Interviewer: A tyrosine sits on a helix in the middle of this site, with serines and other polar residues nearby. The target is an ArsR family transcriptional regulator from Deinococcales, possibly one domain of it, and the binder is an 84-residue minibinder.

Target: MITLTVPSVLDQLKALAQDTRYDLVRHLAQGEHCVCDLEALLNLPQSKVSYHLNILKEAGLVTSEQRGKNMYYALSREPFFRLGGQLLLDLFPELPPLTHQSKSVC

Starting binder: NNAPSEAEAAKAGRLGAEALEDYLRNNPGASDDEILREALAMVEDPDEPLERRAMTRKFVEILEARGRPALARRLERRVAEMKQ

Modelled complex:
């Protein structure tokens, strides 16, 4: 069962702070892969790769899709673009908004 | 919040269990030795004892539920030996 809570910046940083998971993210940034592709690329057992992918998925950093008998994983790009900004807001809450995002000027 | 906790251990157990179930589903012909090797590789990964114990407990439950209590006992023995 997947919780509906939004992962925090800290949850996402914890998910990235491990060598295997960082390598997975680097490969997924180049394109989607099934678990068997990632096993070969990292030279790791299937279950270990799946375990780390589950951590990344729970942190909202990857998505998965069943295609036939294979599960494919892809990087969720938006959280990575927001990660630095969200960290800055947590540390420096009195800074001005980072940009004039979608804000109306009227 | 970097210190291991009951919540982090439960998460490791849950996510490890999902990975083992996926392995078994994808490899229905796997031998006991192959299953043991895969499970031990996952248990060896977390540095925190609480996380490793939570994984091991979940793996034992899975193996017992699948009619493999002897393999579950082999797993427990091997995990107990990992830090001696």

How does the binder meet that tyrosine?

Designer: Every structure and outcome here is computed, and none is measured. The tyrosine is the target's Y51, surrounded by binder L15, A19, M42 and M55. On one side, binder R14 forms a salt bridge with target E58. On the other, binder Y23 and N27 meet target Q46, and binder E38 holds target S47. Binder D45 engages target K48 and H52.

Interviewer: Each mutant is compared with the parent sequence, the best design so far. What does L15Y/E18T do in the binder's first helix?

Designer: Computed binding goes down. L15 lies against target Y51, N54 and I55, with a backbone hydrogen bond to N54, while E18 only grazes N54. The mutant has no reliable pose. Tyrosine may crowd that patch, but the two swaps can't be separated.

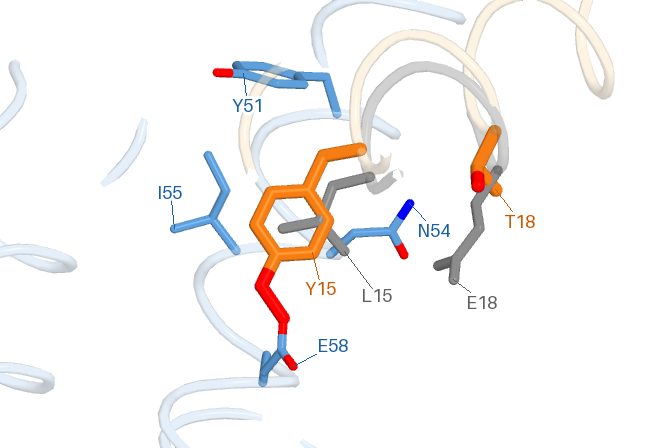
L15Y/E18T near target Y51, N54, I55 and E58, with old side chains gray, new ones orange and target residues blue. Each close-up shows one of several predicted models, with close polar atoms joined by dashes; only those that persist from model to model count as bonds in the text.

Interviewer: And N1D/E38W?

Designer: It gives a predicted loss. Binder N1 has no lasting target contact, but E38, in the second helix, hydrogen-bonds to both the side chain and backbone of target S47. Tryptophan can't accept hydrogen bonds as a carboxylate does, which may be why no dependable pose emerges.

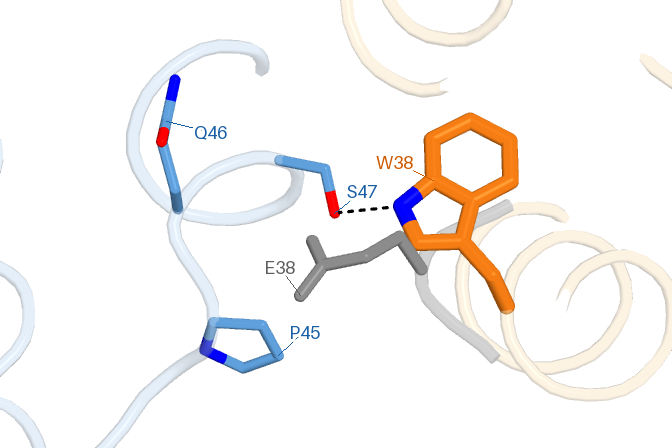
E38W beside target P45, Q46 and S47.

Interviewer: What about L15T alone?

Designer: That is predicted to weaken binding, and the binder's placement becomes uncertain. Threonine branches right next to the backbone, so it may sit poorly in the helix where leucine meets target Y51, N54 and I55.

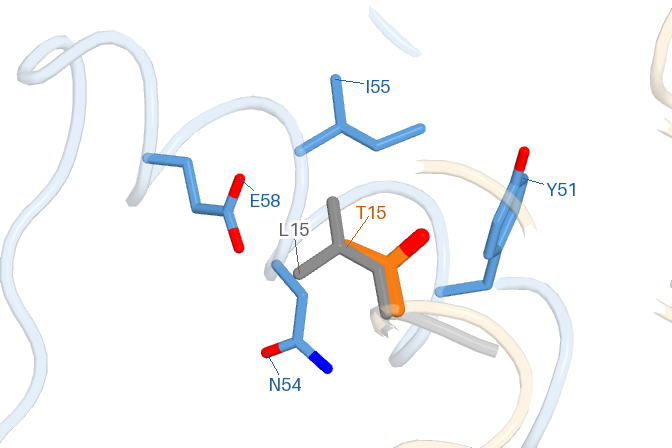
L15T beside target Y51, N54, I55 and E58.

Interviewer: How does N2R/Y23E fare?

Designer: The predicted loss is large, with no trustworthy pose. Binder N2 stays clear of the target, whereas Y23, in the first helix, rests on target Q46. I suspect the missing ring, since glutamate offers much less surface to pack with.

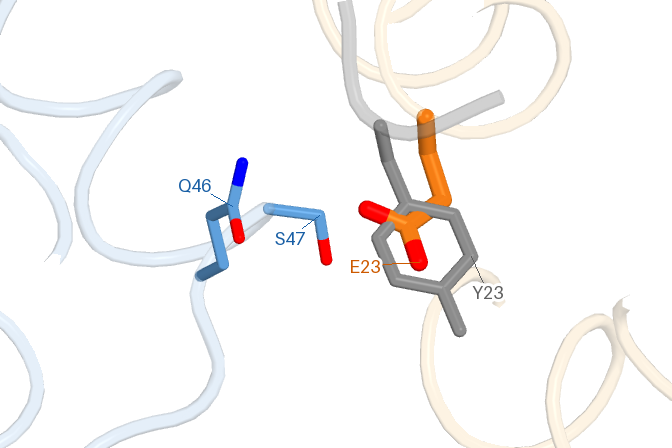
Y23E near target Q46 and S47.

Interviewer: What happens with N1S/D45Y?

Designer: Computed binding is about level, so the parent sequence stays. Position 1 remains out of contact. In the second helix, D45 loses its salt bridge to target K48 and hydrogen bond to H52. The new tyrosine packs against target S47, K48 and Y51, hydrogen-bonding to S47 and the K48 backbone. The binder shifts, costing E38 its backbone-mediated bonds with S47 and A19 its contact with Y51. The changes seem to cancel.

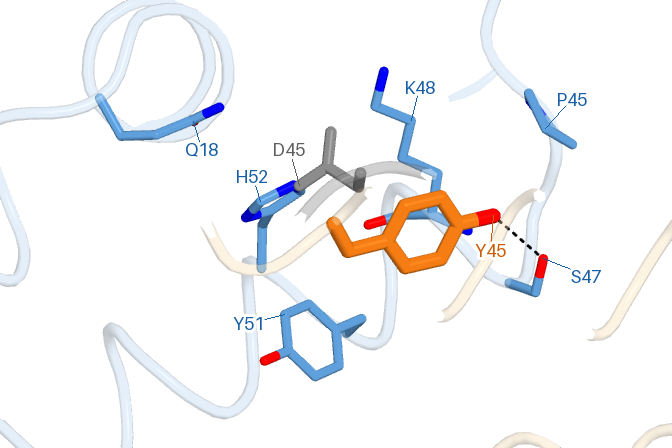
D45Y among target S47, K48, Y51 and H52.

Interviewer: And A19D, in the first helix?

Designer: Binding is predicted to weaken. Alanine nestles against target S50 and Y51, while aspartate merely brushes N54. As the binder moves, its D45 picks up target S47 and its E44 bonds to K48, but E38 loses its hydrogen bonds to S47. This snug spot probably can't accommodate a larger, charged group.

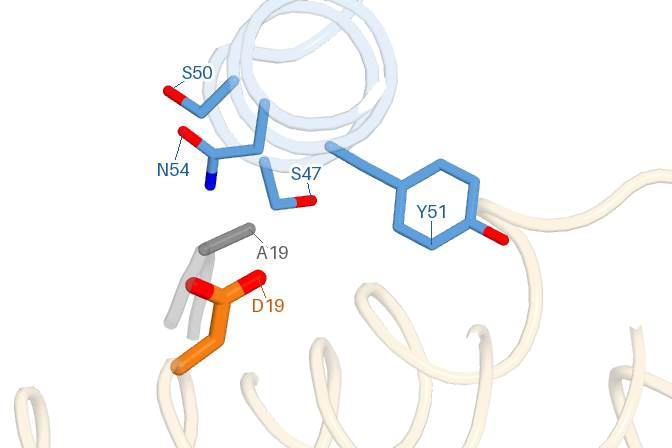
A19D near target S47, S50, Y51 and N54.

Interviewer: What does E38Y/T56V do?

Designer: Computed binding drops sharply, and no convincing pose remains. Binder T56, in the third helix, has no regular target contact. The likelier cause is trading the carboxylate that holds target S47 for a bulky ring.

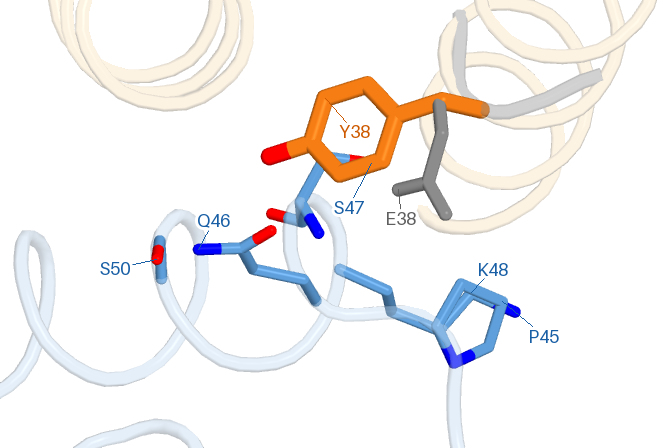
E38Y laid onto the parent's pose, near target P45, Q46, S47, K48 and S50.

Interviewer: What about K11M, in the first helix?

Designer: There is essentially no predicted change, and it isn't kept. Lysine hardly reaches target E58, whereas methionine packs against it, and binder E8 gains a salt bridge to target K14. The contacts don't explain why that brings no benefit.

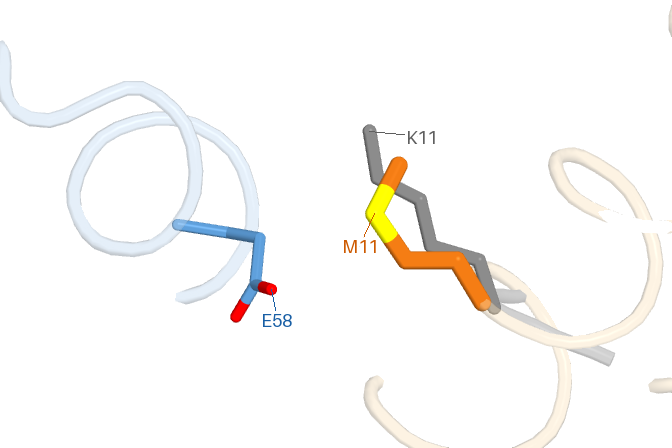
K11M beside target E58.

Interviewer: And R14W/E38L?

Designer: That brings a large predicted loss, without a credible pose. Binder R14 pairs with target E58, and binder E38 bonds to target S47. Hydrophobic replacements can reproduce neither link, though I can't say which matters more.

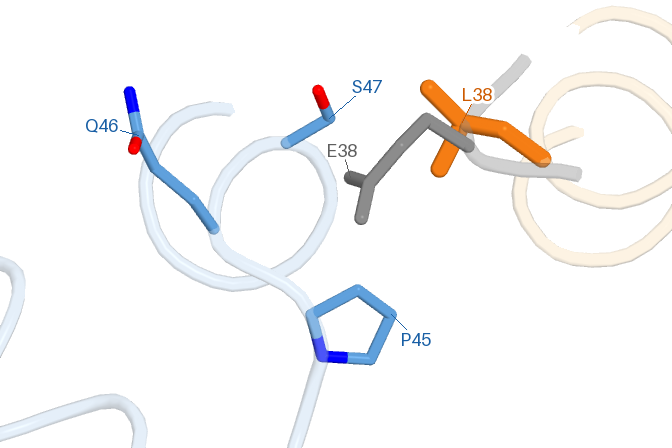
E38L beside target P45, Q46 and S47.

Interviewer: How about A12G/A19Q?

Designer: It is predicted to weaken binding greatly, and the pose is unresolved. Binder A12 skims target Y51, and A19 fits against S50 and Y51. Glycine may loosen the first helix, and glutamine may need more room than position 19 offers.

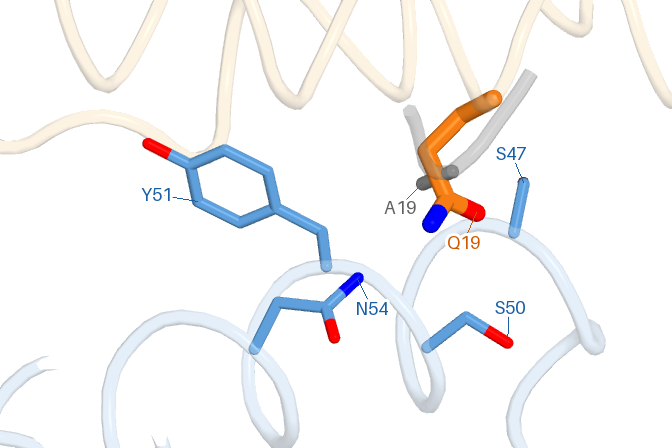
A19Q near target S47, S50, Y51 and N54.

Interviewer: What comes of G16Q/D45E?

Designer: A steep predicted loss, with no settled pose. Binder G16 lies just within reach of target Y51, so glutamine could collide there. Glutamate keeps D45's charge, but its extra length may misalign the bonds to target K48 and H52. Either could be responsible.

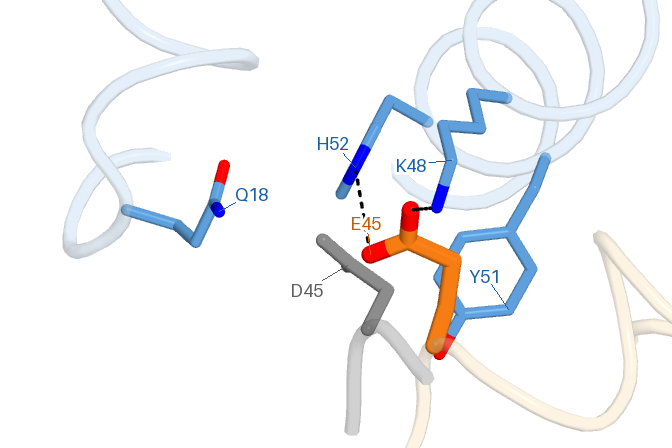
D45E near target Q18, K48, Y51 and H52.

Interviewer: And L15S/N26D, both in the first helix?

Designer: Computed binding goes up, making this the parent sequence. Serine keeps leucine's contacts with target Y51 and N54, including the backbone hydrogen bond, but loses I55. N26 only skirts target Q46 and K69, whereas aspartate hydrogen-bonds to Q46. Binder E8 also comes near the like-charged target D11. The new bond may help, and so may a small, unbranched residue at 15, but neither swap is isolated.

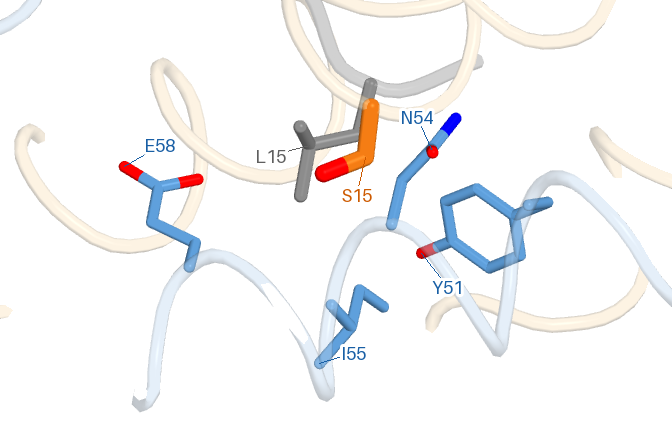
L15S beside target Y51, N54, I55 and E58.

Interviewer: What does K11M/P46V do on that background?

Designer: It gives a predicted gain, and both swaps carry forward. Methionine now reaches target I55 as well as E58. In the loop after the second helix, valine packs against target Y51, which proline scarcely meets. Binder S15 gains contact with target I55, A19 reaches S47, and E8 no longer sits close to D11. K11M alone is neutral on the earlier background, so valine or the combination may be what counts.

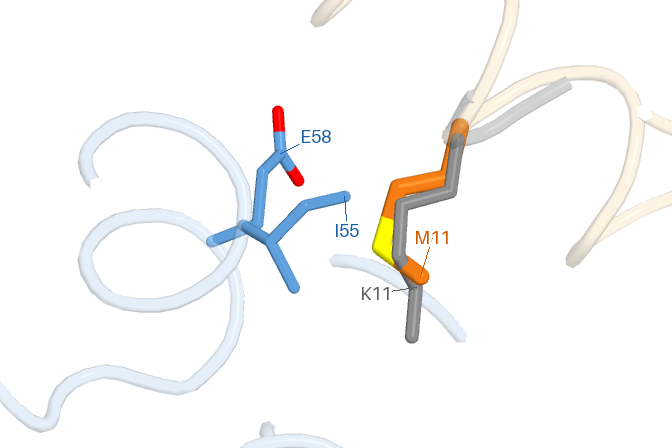
K11M beside target I55 and E58.

Interviewer: What about A19W/E38H?

Designer: Computed binding falls a long way, and the binder finds no clear position. Tryptophan probably overfills the space A19 occupies against target S47, S50 and Y51, while histidine removes the carboxylate that bonds to S47.

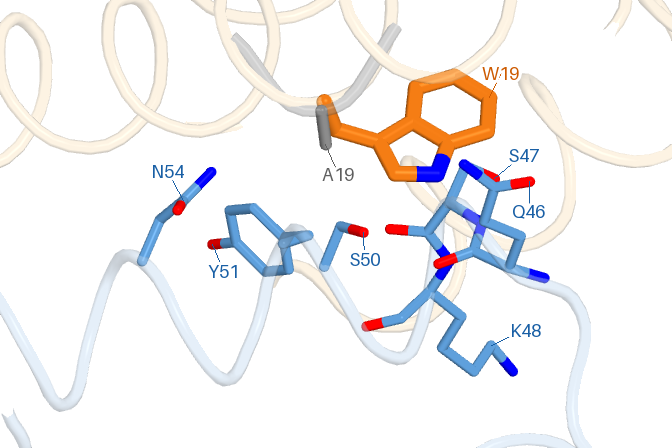
A19W laid onto the parent's pose, near target S47, S50, Y51 and N54.

Interviewer: And A12V?

Designer: This is predicted to strengthen binding, and it joins the parent sequence. Alanine makes only glancing contact with target Y51, while valine packs against it. Two extra methyl groups plausibly fill a gap beside the ring, and as the only swap, it gets the credit.

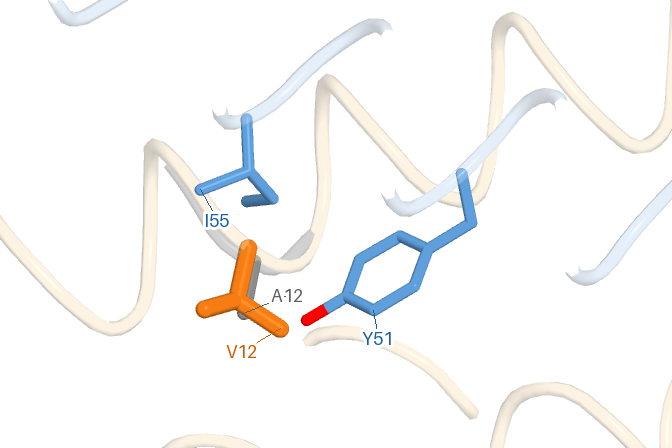
A12V beside target Y51 and I55.

Interviewer: How does A19M/D45E fare?

Designer: It shows a heavy predicted loss and no reliable pose. Methionine is uncharged, which suggests size is the trouble against target S47, S50 and Y51. But glutamate may also disturb D45's hold on target K48 and H52, so the cause stays open.

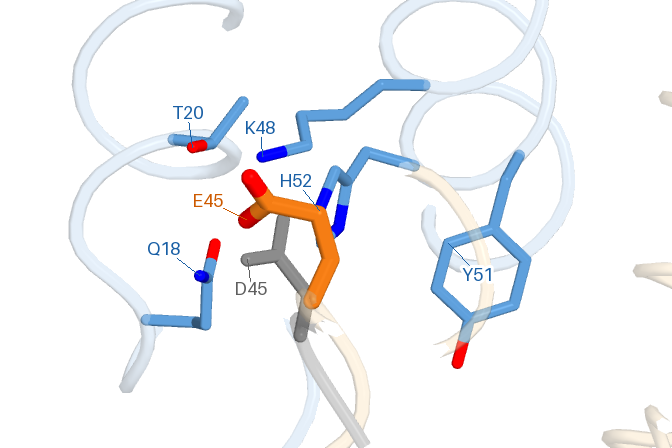
D45E laid onto the parent's pose, near target Q18, T20, K48, Y51 and H52.

Interviewer: What about Y23R?

Designer: Computed binding goes down. Arginine still lies against target Q46, but binder N27 loses its hydrogen bond there and A41 loses contact with target P45. Binder E8 also nears target D11 again. A rigid ring may support this edge better than a flexible, charged chain.

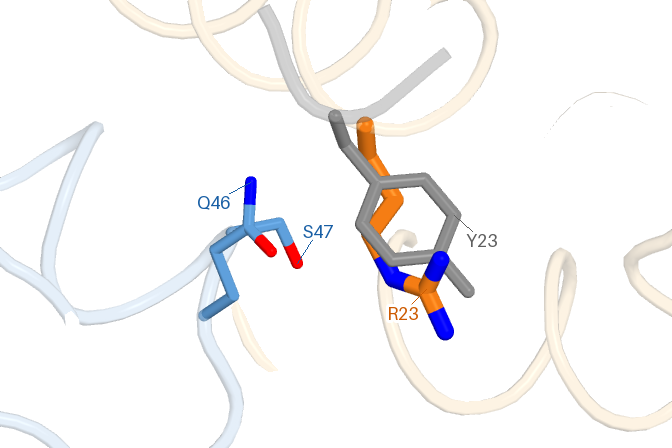
Y23R near target Q46 and S47.

Interviewer: And R37H/A70R?

Designer: Predicted binding barely moves, so neither is kept. In the second helix, R37 has no stable target contact, and histidine just brushes target P45, while binder A41 loses its packing there. Position 70, in the fourth helix, stays off the interface.

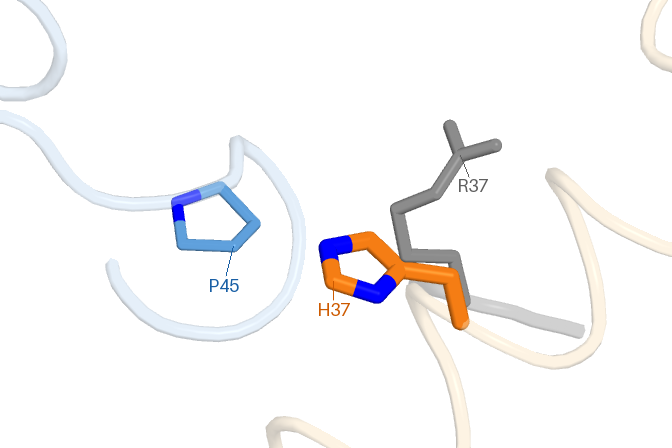
R37H near target P45.

Interviewer: What does R37H do by itself?

Designer: Computed binding again holds about steady, and the parent sequence stands. Histidine's light touch on target P45 seems too slight to matter.

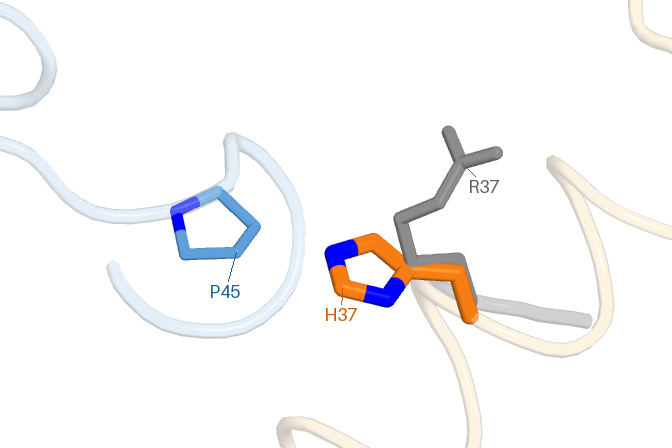
R37H, as a single swap, near target P45.

Interviewer: Which design comes out best overall?

Designer: The one carrying K11M/A12V/L15S/N26D/P46V. It shows a large predicted gain over the start, and its modelled interface is confident.

Final binder: NNAPSEAEAAMVGRSGAEALEDYLRDNPGASDDEILREALAMVEDVDEPLERRAMTRKFVEILEARGRPALARRLERRVAEMKQ

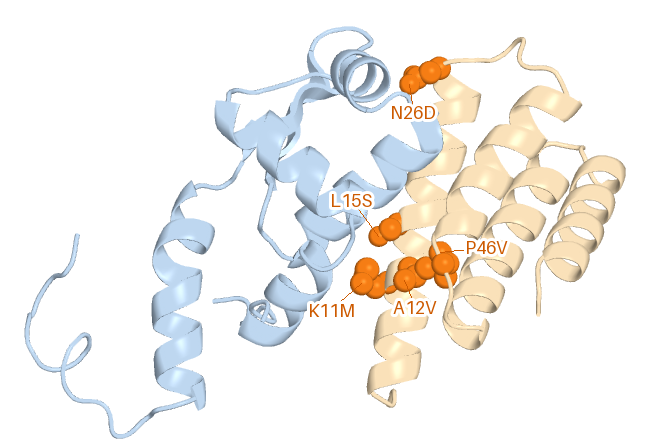
The whole final complex, with the target pale blue, the binder pale orange and side chains that differ from the start as orange spheres.

Interviewer: So what does this target want from a binder?

Designer: The predictions favor close packing around target Y51, using modest hydrophobic side chains at binder V12, M42, V46 and M55, with M11 reaching target I55. Position 19 suits alanine, since every mutant with something larger there gives a predicted loss. Serine fits at 15, at least alongside D26, whereas threonine is disfavored and tyrosine is suspect.

Around that core, they favor polar partners. Binder D26 and N27 hydrogen-bond to target Q46, with the Y23 ring beside them. Binder E38 holds target S47, and binder E44 and D45 pair with target K48. Binder R14 and E8 form salt bridges with target E58 and K14, respectively.

They argue against bulk at 19 and a charged replacement at 23. Replacing E38 or lengthening D45 to glutamate also looks risky, although those swaps only appear alongside others, and tyrosine at 45 is tolerated.